The binder covers a patch of the YpoC-like domain-containing protein from Metabacillus, formed by the target's C-terminal stretch and a helix from earlier in its chain. Nonpolar side chains lie there among charged ones, and the binder, a 71-residue miniprotein, rests two helices against them.

Target sequence: MPNKLQKIPAAFLFPPFDKECEGFITFNETSQLVEVLQDEPFYYDIFFNLNQASSYKPWETPTFVLQEIFEVQRSLIDQIKEGFRSRKPNKDLLIKLLSLFIICLFWLNKQPVKSLDIKGMEIDKLLRKPVNCEERLIFILKKPTQYHAFIQLEQLFIELEKIYVKALALKQLL

Starting binder: MAKRNVRRLIRMFLRLLEELLDIYNDDDLSPEEREKVLESIVYIAEVGAEQIFEEMIRELREEGGEDEEEE

The structures and binding changes described here come from computation, not from experiment. Each candidate is made from the template, the best design so far, and compared with it.

## Candidate 1

The binder's Leu16, in helix 1, touches target Gln67 and Leu168, while Ile44, in helix 2, touches target Phe64 and Leu168. What follows from changing leucine 16 to phenylalanine and isoleucine 44 to valine?

Predicted binding stays about level, and the template stands. Phe16 adds contacts with target Phe64 and Tyr164, while Val44 loses Leu168, so gain and loss may cancel.

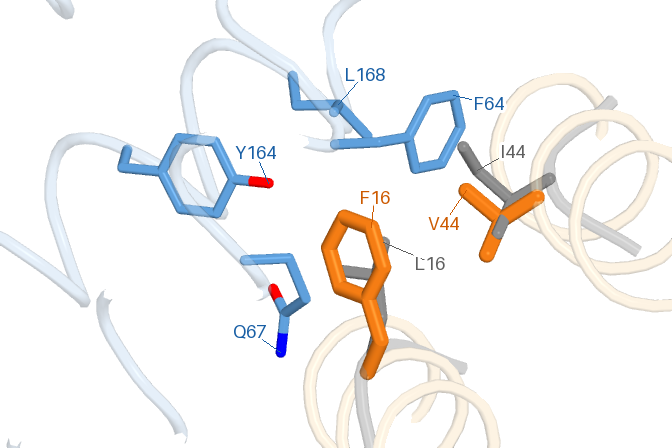
Leucine 16 to phenylalanine and isoleucine 44 to valine, with old side chains gray, new ones orange, and target Phe64, Gln67, Tyr164 and Leu168 blue. These views use one predicted model apiece and draw its polar contacts as dashes; only those that persist from model to model count as bonds in the text.

## Candidate 2

In helix 2, Glu33 lies against target Leu170, and Arg58 has no lasting target contact. How do glutamate 33 to arginine and arginine 58 to threonine fare?

The pair is predicted to diminish binding and is dropped. The binder cannot be placed reliably, so contacts offer no explanation.

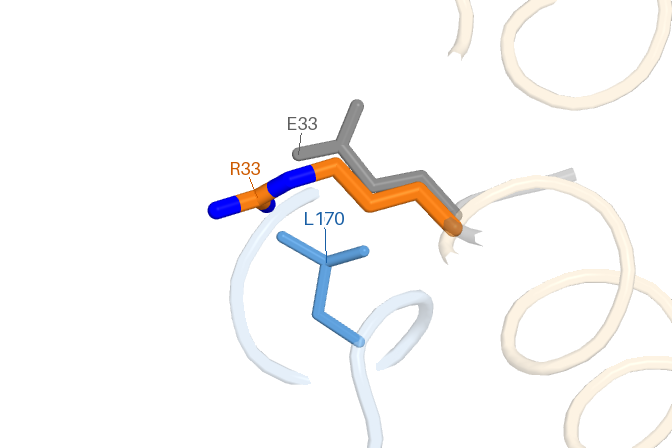
Glutamate 33 to arginine, beside target Leu170.

## Candidate 3

Phe13 in helix 1 rests on target Phe64, which Gln51 in helix 2 only grazes. What about phenylalanine 13 to valine with glutamine 51 to threonine?

These substitutions are predicted to diminish binding, so the template stays. Val13 hardly reaches Phe64, and Thr51 makes no stable contact. Shorter side chains probably leave the target's ring less covered.

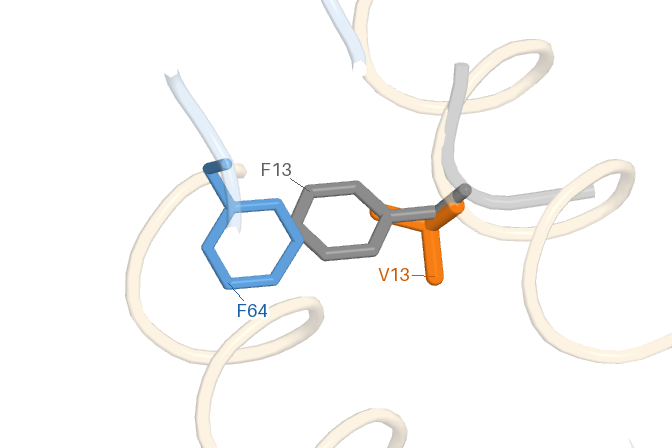
Phenylalanine 13 to valine, beside target Phe64.

## Candidate 4

Leu16 meets target Gln67 and Leu168, and Ile23, further along helix 1, meets target Val165, Lys166 and Ala169. What do leucine 16 to isoleucine and isoleucine 23 to valine do?

Computed binding is essentially unchanged, as is the template. Ile16 keeps only Gln67 and Val23 only Ala169, suggesting that the lost contacts matter little here.

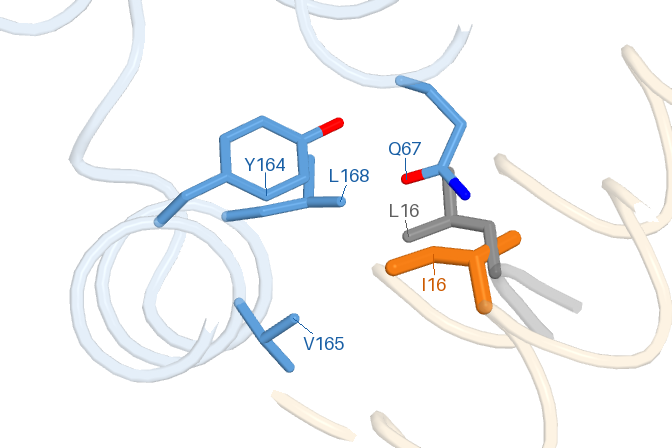
Leucine 16 to isoleucine, among target Gln67, Tyr164, Val165 and Leu168.

## Candidate 5

Ser40 in helix 2 touches target Ala169 and hydrogen-bonds to the backbone of Leu168 and Ala169. What is the effect of serine 40 to threonine?

This substitution is predicted to boost binding and enters the template. Thr40 keeps both hydrogen bonds and also presses against Leu168, although the binder's Ile44 loses that contact. Threonine likely suits the site by retaining a hydroxyl while adding a nonpolar methyl group.

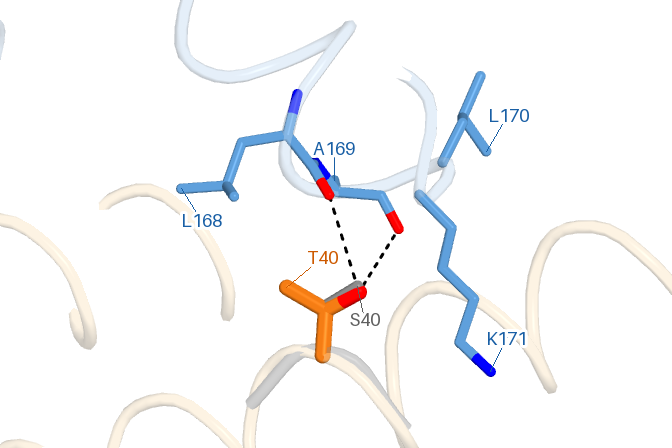
Serine 40 to threonine, with target Leu168, Ala169, Leu170 and Lys171.

## Candidate 6

Thr40 sits against target Leu168 and Ala169, bonded to their backbone, and Tyr43, a turn away, brushes target Phe64. What comes of threonine 40 to valine and tyrosine 43 to tryptophan?

The candidate is predicted to diminish binding sharply and is discarded. No dependable binding position emerges. Valine has threonine's shape without its hydroxyl, so lost hydrogen bonding is plausible, but the bulky tryptophan could also be responsible.

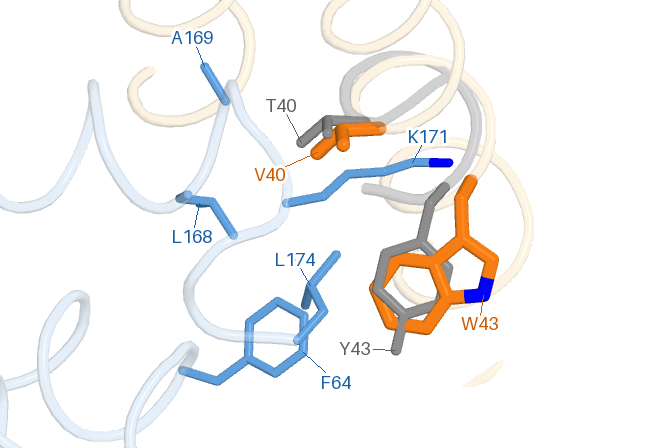
Threonine 40 to valine and tyrosine 43 to tryptophan, overlaid on the template's pose near target Phe64, Leu168, Ala169, Lys171 and Leu174.

## Candidate 7

Ile23 contacts target Val165, Lys166 and Ala169, while Gln51 skims target Phe64. How does isoleucine 23 to valine do alongside glutamine 51 to arginine?

Together they are predicted to boost binding, and both are carried forward. Val23 touches only Ala169, but Arg51 now lies against Phe64. Arginine's long chain and flat, charged tip can suit an aromatic ring, which may explain the gain, though neither substitution is tested alone.

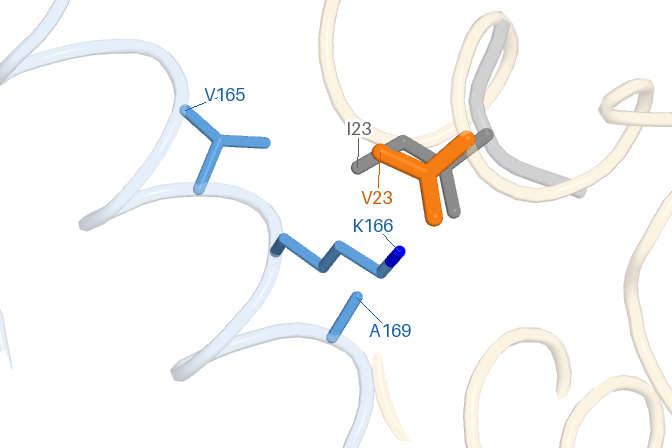
Isoleucine 23 to valine, with target Val165, Lys166 and Ala169.

## Candidate 8

Arg8 in helix 1 forms a salt bridge with target Glu68, and Leu38 in helix 2 has no regular target partner. Where do arginine 8 to lysine and leucine 38 to alanine lead?

Predicted binding holds about steady, and neither is adopted. Neither new residue engages the target, the binder's Lys36 loses target Lys171, and Thr40 loses its bond to Leu168. The salt bridge seems dispensable, perhaps because water competes for such charges.

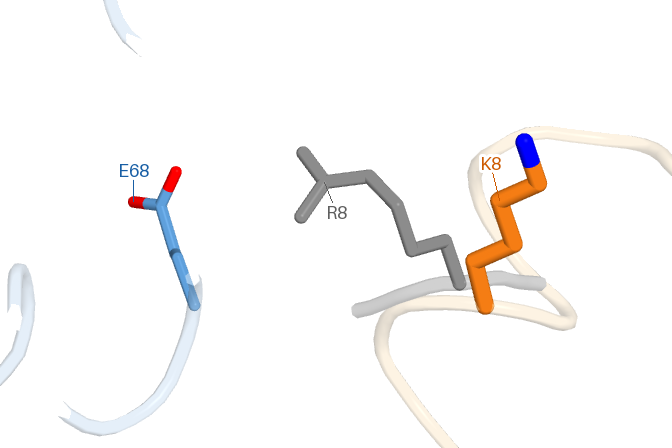
Arginine 8 to lysine, beside target Glu68.

## Candidate 9

In helix 2, Lys36 lies along target Leu170 and Lys171, and Tyr43 now touches target Leu174. What results from lysine 36 to isoleucine and tyrosine 43 to glutamate?

The combination is predicted to boost binding and becomes the template. Ile36 keeps both contacts, Glu43 forms a salt bridge with Lys171, and the binder's Val37 gains Leu170. Meanwhile, Glu39 loses its packing against Lys171, and Thr40 its bond to Leu168. Removing a positive charge and adding a negative one probably suits Lys171, though the two effects cannot be separated.

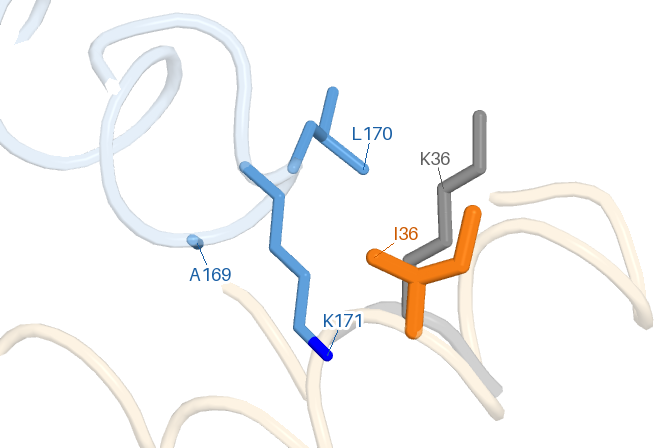
Lysine 36 to isoleucine, with target Ala169, Leu170 and Lys171.

## Candidate 10

Leu20 in helix 1 covers target Val165 and Ala169, and Glu33 touches target Leu170. What happens with leucine 20 to phenylalanine and glutamate 33 to arginine?

They are predicted to diminish binding greatly, and neither is kept. Phe20 adds Leu168 to its contacts and Arg33 still touches Leu170, so the contacts do not explain the loss. The ring may crowd the interface, but Arg33 is also suspect, since candidate 2 shares it.

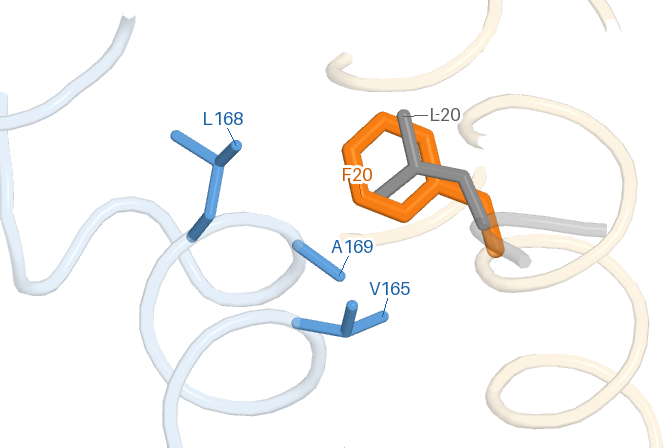
Leucine 20 to phenylalanine, with target Val165, Leu168 and Ala169.

## Candidate 11

Leu21 in helix 1 has no persistent target contact. Does leucine 21 to methionine matter?

It is predicted to diminish binding strongly, so leucine stays. Met21 has no stable target contact either, but the binder's Val37 loses target Leu170. The effect may be indirect, through how the binder's helices fit together.

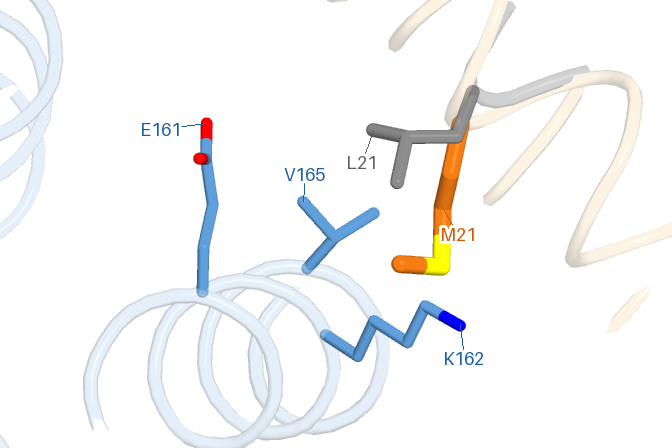
Leucine 21 to methionine, with the template overlaid on the candidate's pose near target Glu161, Lys162 and Val165.

## Candidate 12

Leu9, early in helix 1, also lacks a regular target partner. What does leucine 9 to alanine bring?

This substitution is predicted to diminish binding severely and is set aside. The binder's placement becomes uncertain. Target contacts give no reason, but the larger leucine may support the binder's own fold.

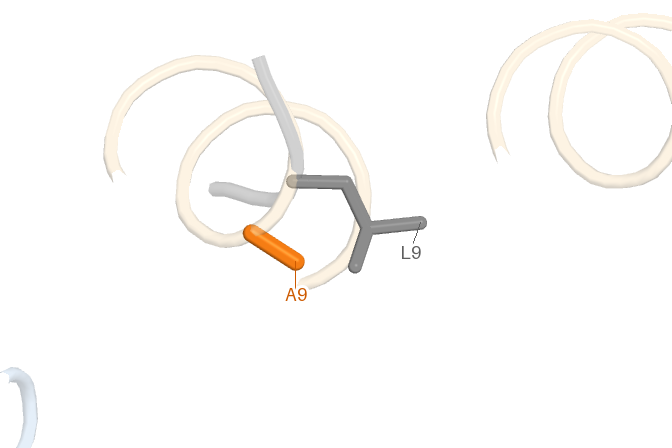
Leucine 9 to alanine, overlaid on the template's pose, with no target residue close enough to draw.

## Candidate 13

Leu16 now touches target Phe64, Gln67 and Leu168, and Leu20 touches target Val165 and Ala169. How does the binder respond to leucine 16 to alanine and leucine 20 to arginine?

The pair is predicted to diminish binding by a wide margin, and both leucines remain. The binder shifts: Ala16 meets target Arg74, while Arg20 keeps Val165 and forms salt bridges with Glu71 and Glu161, close to the like-charged Arg74. The binder's Val23 and Asp26 gain target Lys166, but Arg8 loses Glu68, and Met12 loses Gln67 and Glu68. New charge pairs apparently cannot replace the nonpolar fit.

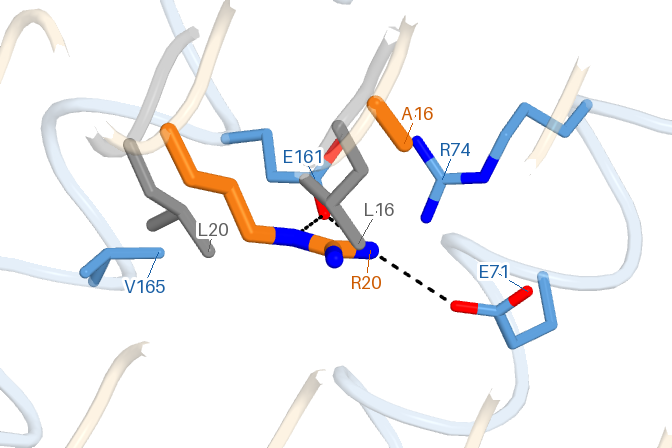
Leucine 16 to alanine and leucine 20 to arginine, with the template overlaid on the candidate's pose near target Glu71, Arg74, Glu161 and Val165.

## Candidate 14

In helix 2, Glu39 forms a salt bridge with target Lys171, while Thr40 touches target Leu168 and Ala169 and bonds to the latter's backbone. What about glutamate 39 to tryptophan with threonine 40 to isoleucine?

This candidate is predicted to diminish binding steeply and is rejected. Its position on the target is unresolved. Both substitutions add bulk and remove a polar partner for the target, so either could be the cause.

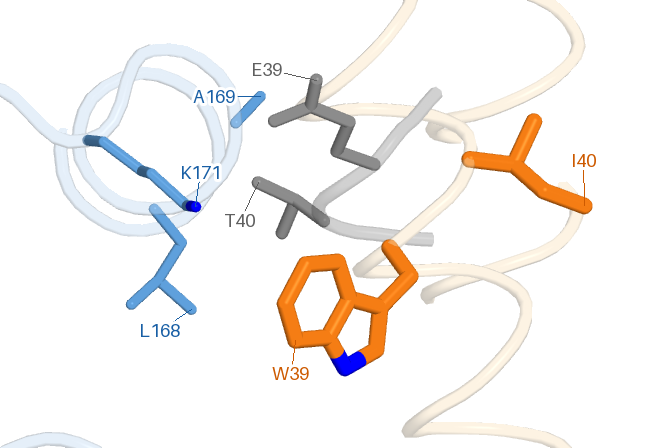
Glutamate 39 to tryptophan and threonine 40 to isoleucine, with target Leu168, Ala169 and Lys171.

## Candidate 15

Asn5 in helix 1 lightly touches target Gln32, and Glu66, in a binder loop, has no consistent target contact. What do asparagine 5 to lysine and glutamate 66 to glutamine do?

They are predicted to diminish binding drastically, leaving the template in place. No reliable complex emerges, and the sparse original contacts do not explain why.

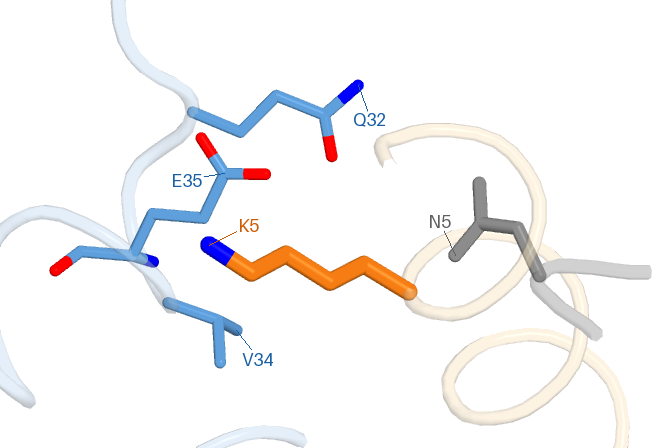
Asparagine 5 to lysine, overlaid on the template's pose near target Gln32, Val34 and Glu35.

## Candidate 16

The loop residue Glu66 has no settled partner on the target. How does glutamate 66 to glutamine fare alone?

Binding is predicted to stay much the same, and the template is retained. Gln66 makes no lasting contact either. This points to Lys5, alone or in combination, as the source of candidate 15's loss.

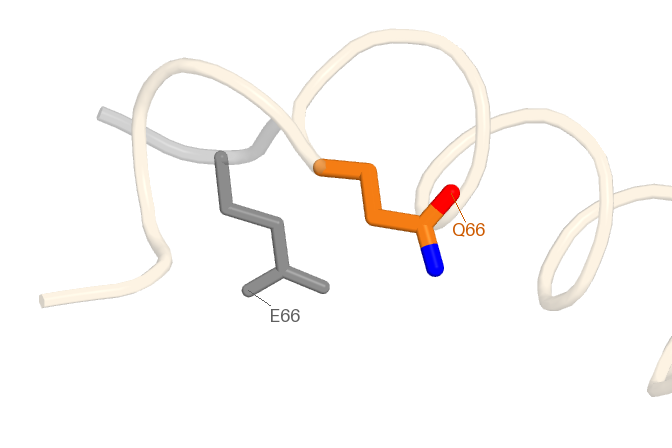
Glutamate 66 to glutamine, with the template overlaid on the candidate's pose and no target residue close enough to draw.

## Candidate 17

Ile36 rests against target Leu170 and Lys171. What follows from isoleucine 36 to phenylalanine?

It is predicted to diminish binding substantially, so isoleucine stays. Phe36 keeps both contacts and the binder's Glu39 regains packing against Lys171, but Val37 loses Leu170. The rigid ring may disturb its neighbors' fit.

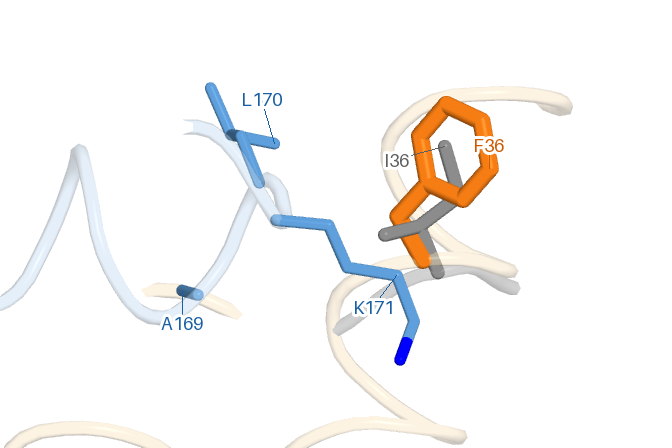
Isoleucine 36 to phenylalanine, with target Ala169, Leu170 and Lys171.

## The resulting design

The best design is candidate 9, which carries isoleucine 23 to valine, lysine 36 to isoleucine, serine 40 to threonine, tyrosine 43 to glutamate and glutamine 51 to arginine. Together these are predicted to boost binding greatly over the start, with a confidently modelled interface.

Final binder: MAKRNVRRLIRMFLRLLEELLDVYNDDDLSPEEREIVLETIVEIAEVGAERIFEEMIRELREEGGEDEEEE

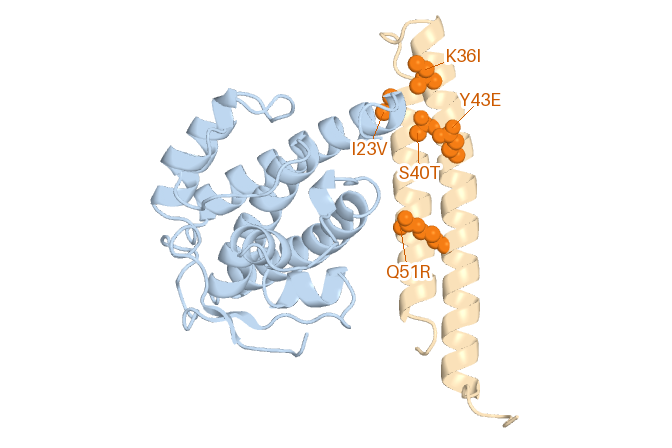
The final complex, with the target pale blue, the binder pale orange, and side chains that differ from the start as orange spheres.

## What this target wants

The predictions favor a largely nonpolar interface. Target Phe64 is covered by the binder's Phe13, Leu16, Ile44, Val47 and Arg51, with long or large side chains apparently preferred at 13 and 51. Position 16 accepts leucine, isoleucine or phenylalanine in the combinations tried, while Leu20 and Val23 cover target Val165 and Ala169. Toward the polar side, the binder's Met12 lies over target Gln67, Glu68 and Glu71, and Arg15 pairs with Glu71.

Near the target's C-terminus, the favored arrangement is threonine at binder position 40, offering a hydroxyl to the Ala169 backbone, compact nonpolar residues at 36 and 37 against Leu170, and glutamates at 39 and 43 facing Lys171.

The predictions argue against phenylalanine at 36 and against disturbing Leu9 or Leu21, despite their lack of target contacts. With less certainty, because these come in paired substitutions, they also disfavor losing the hydroxyl at 40, alanine at 16, phenylalanine or arginine at 20, arginine at 33 and lysine at 5.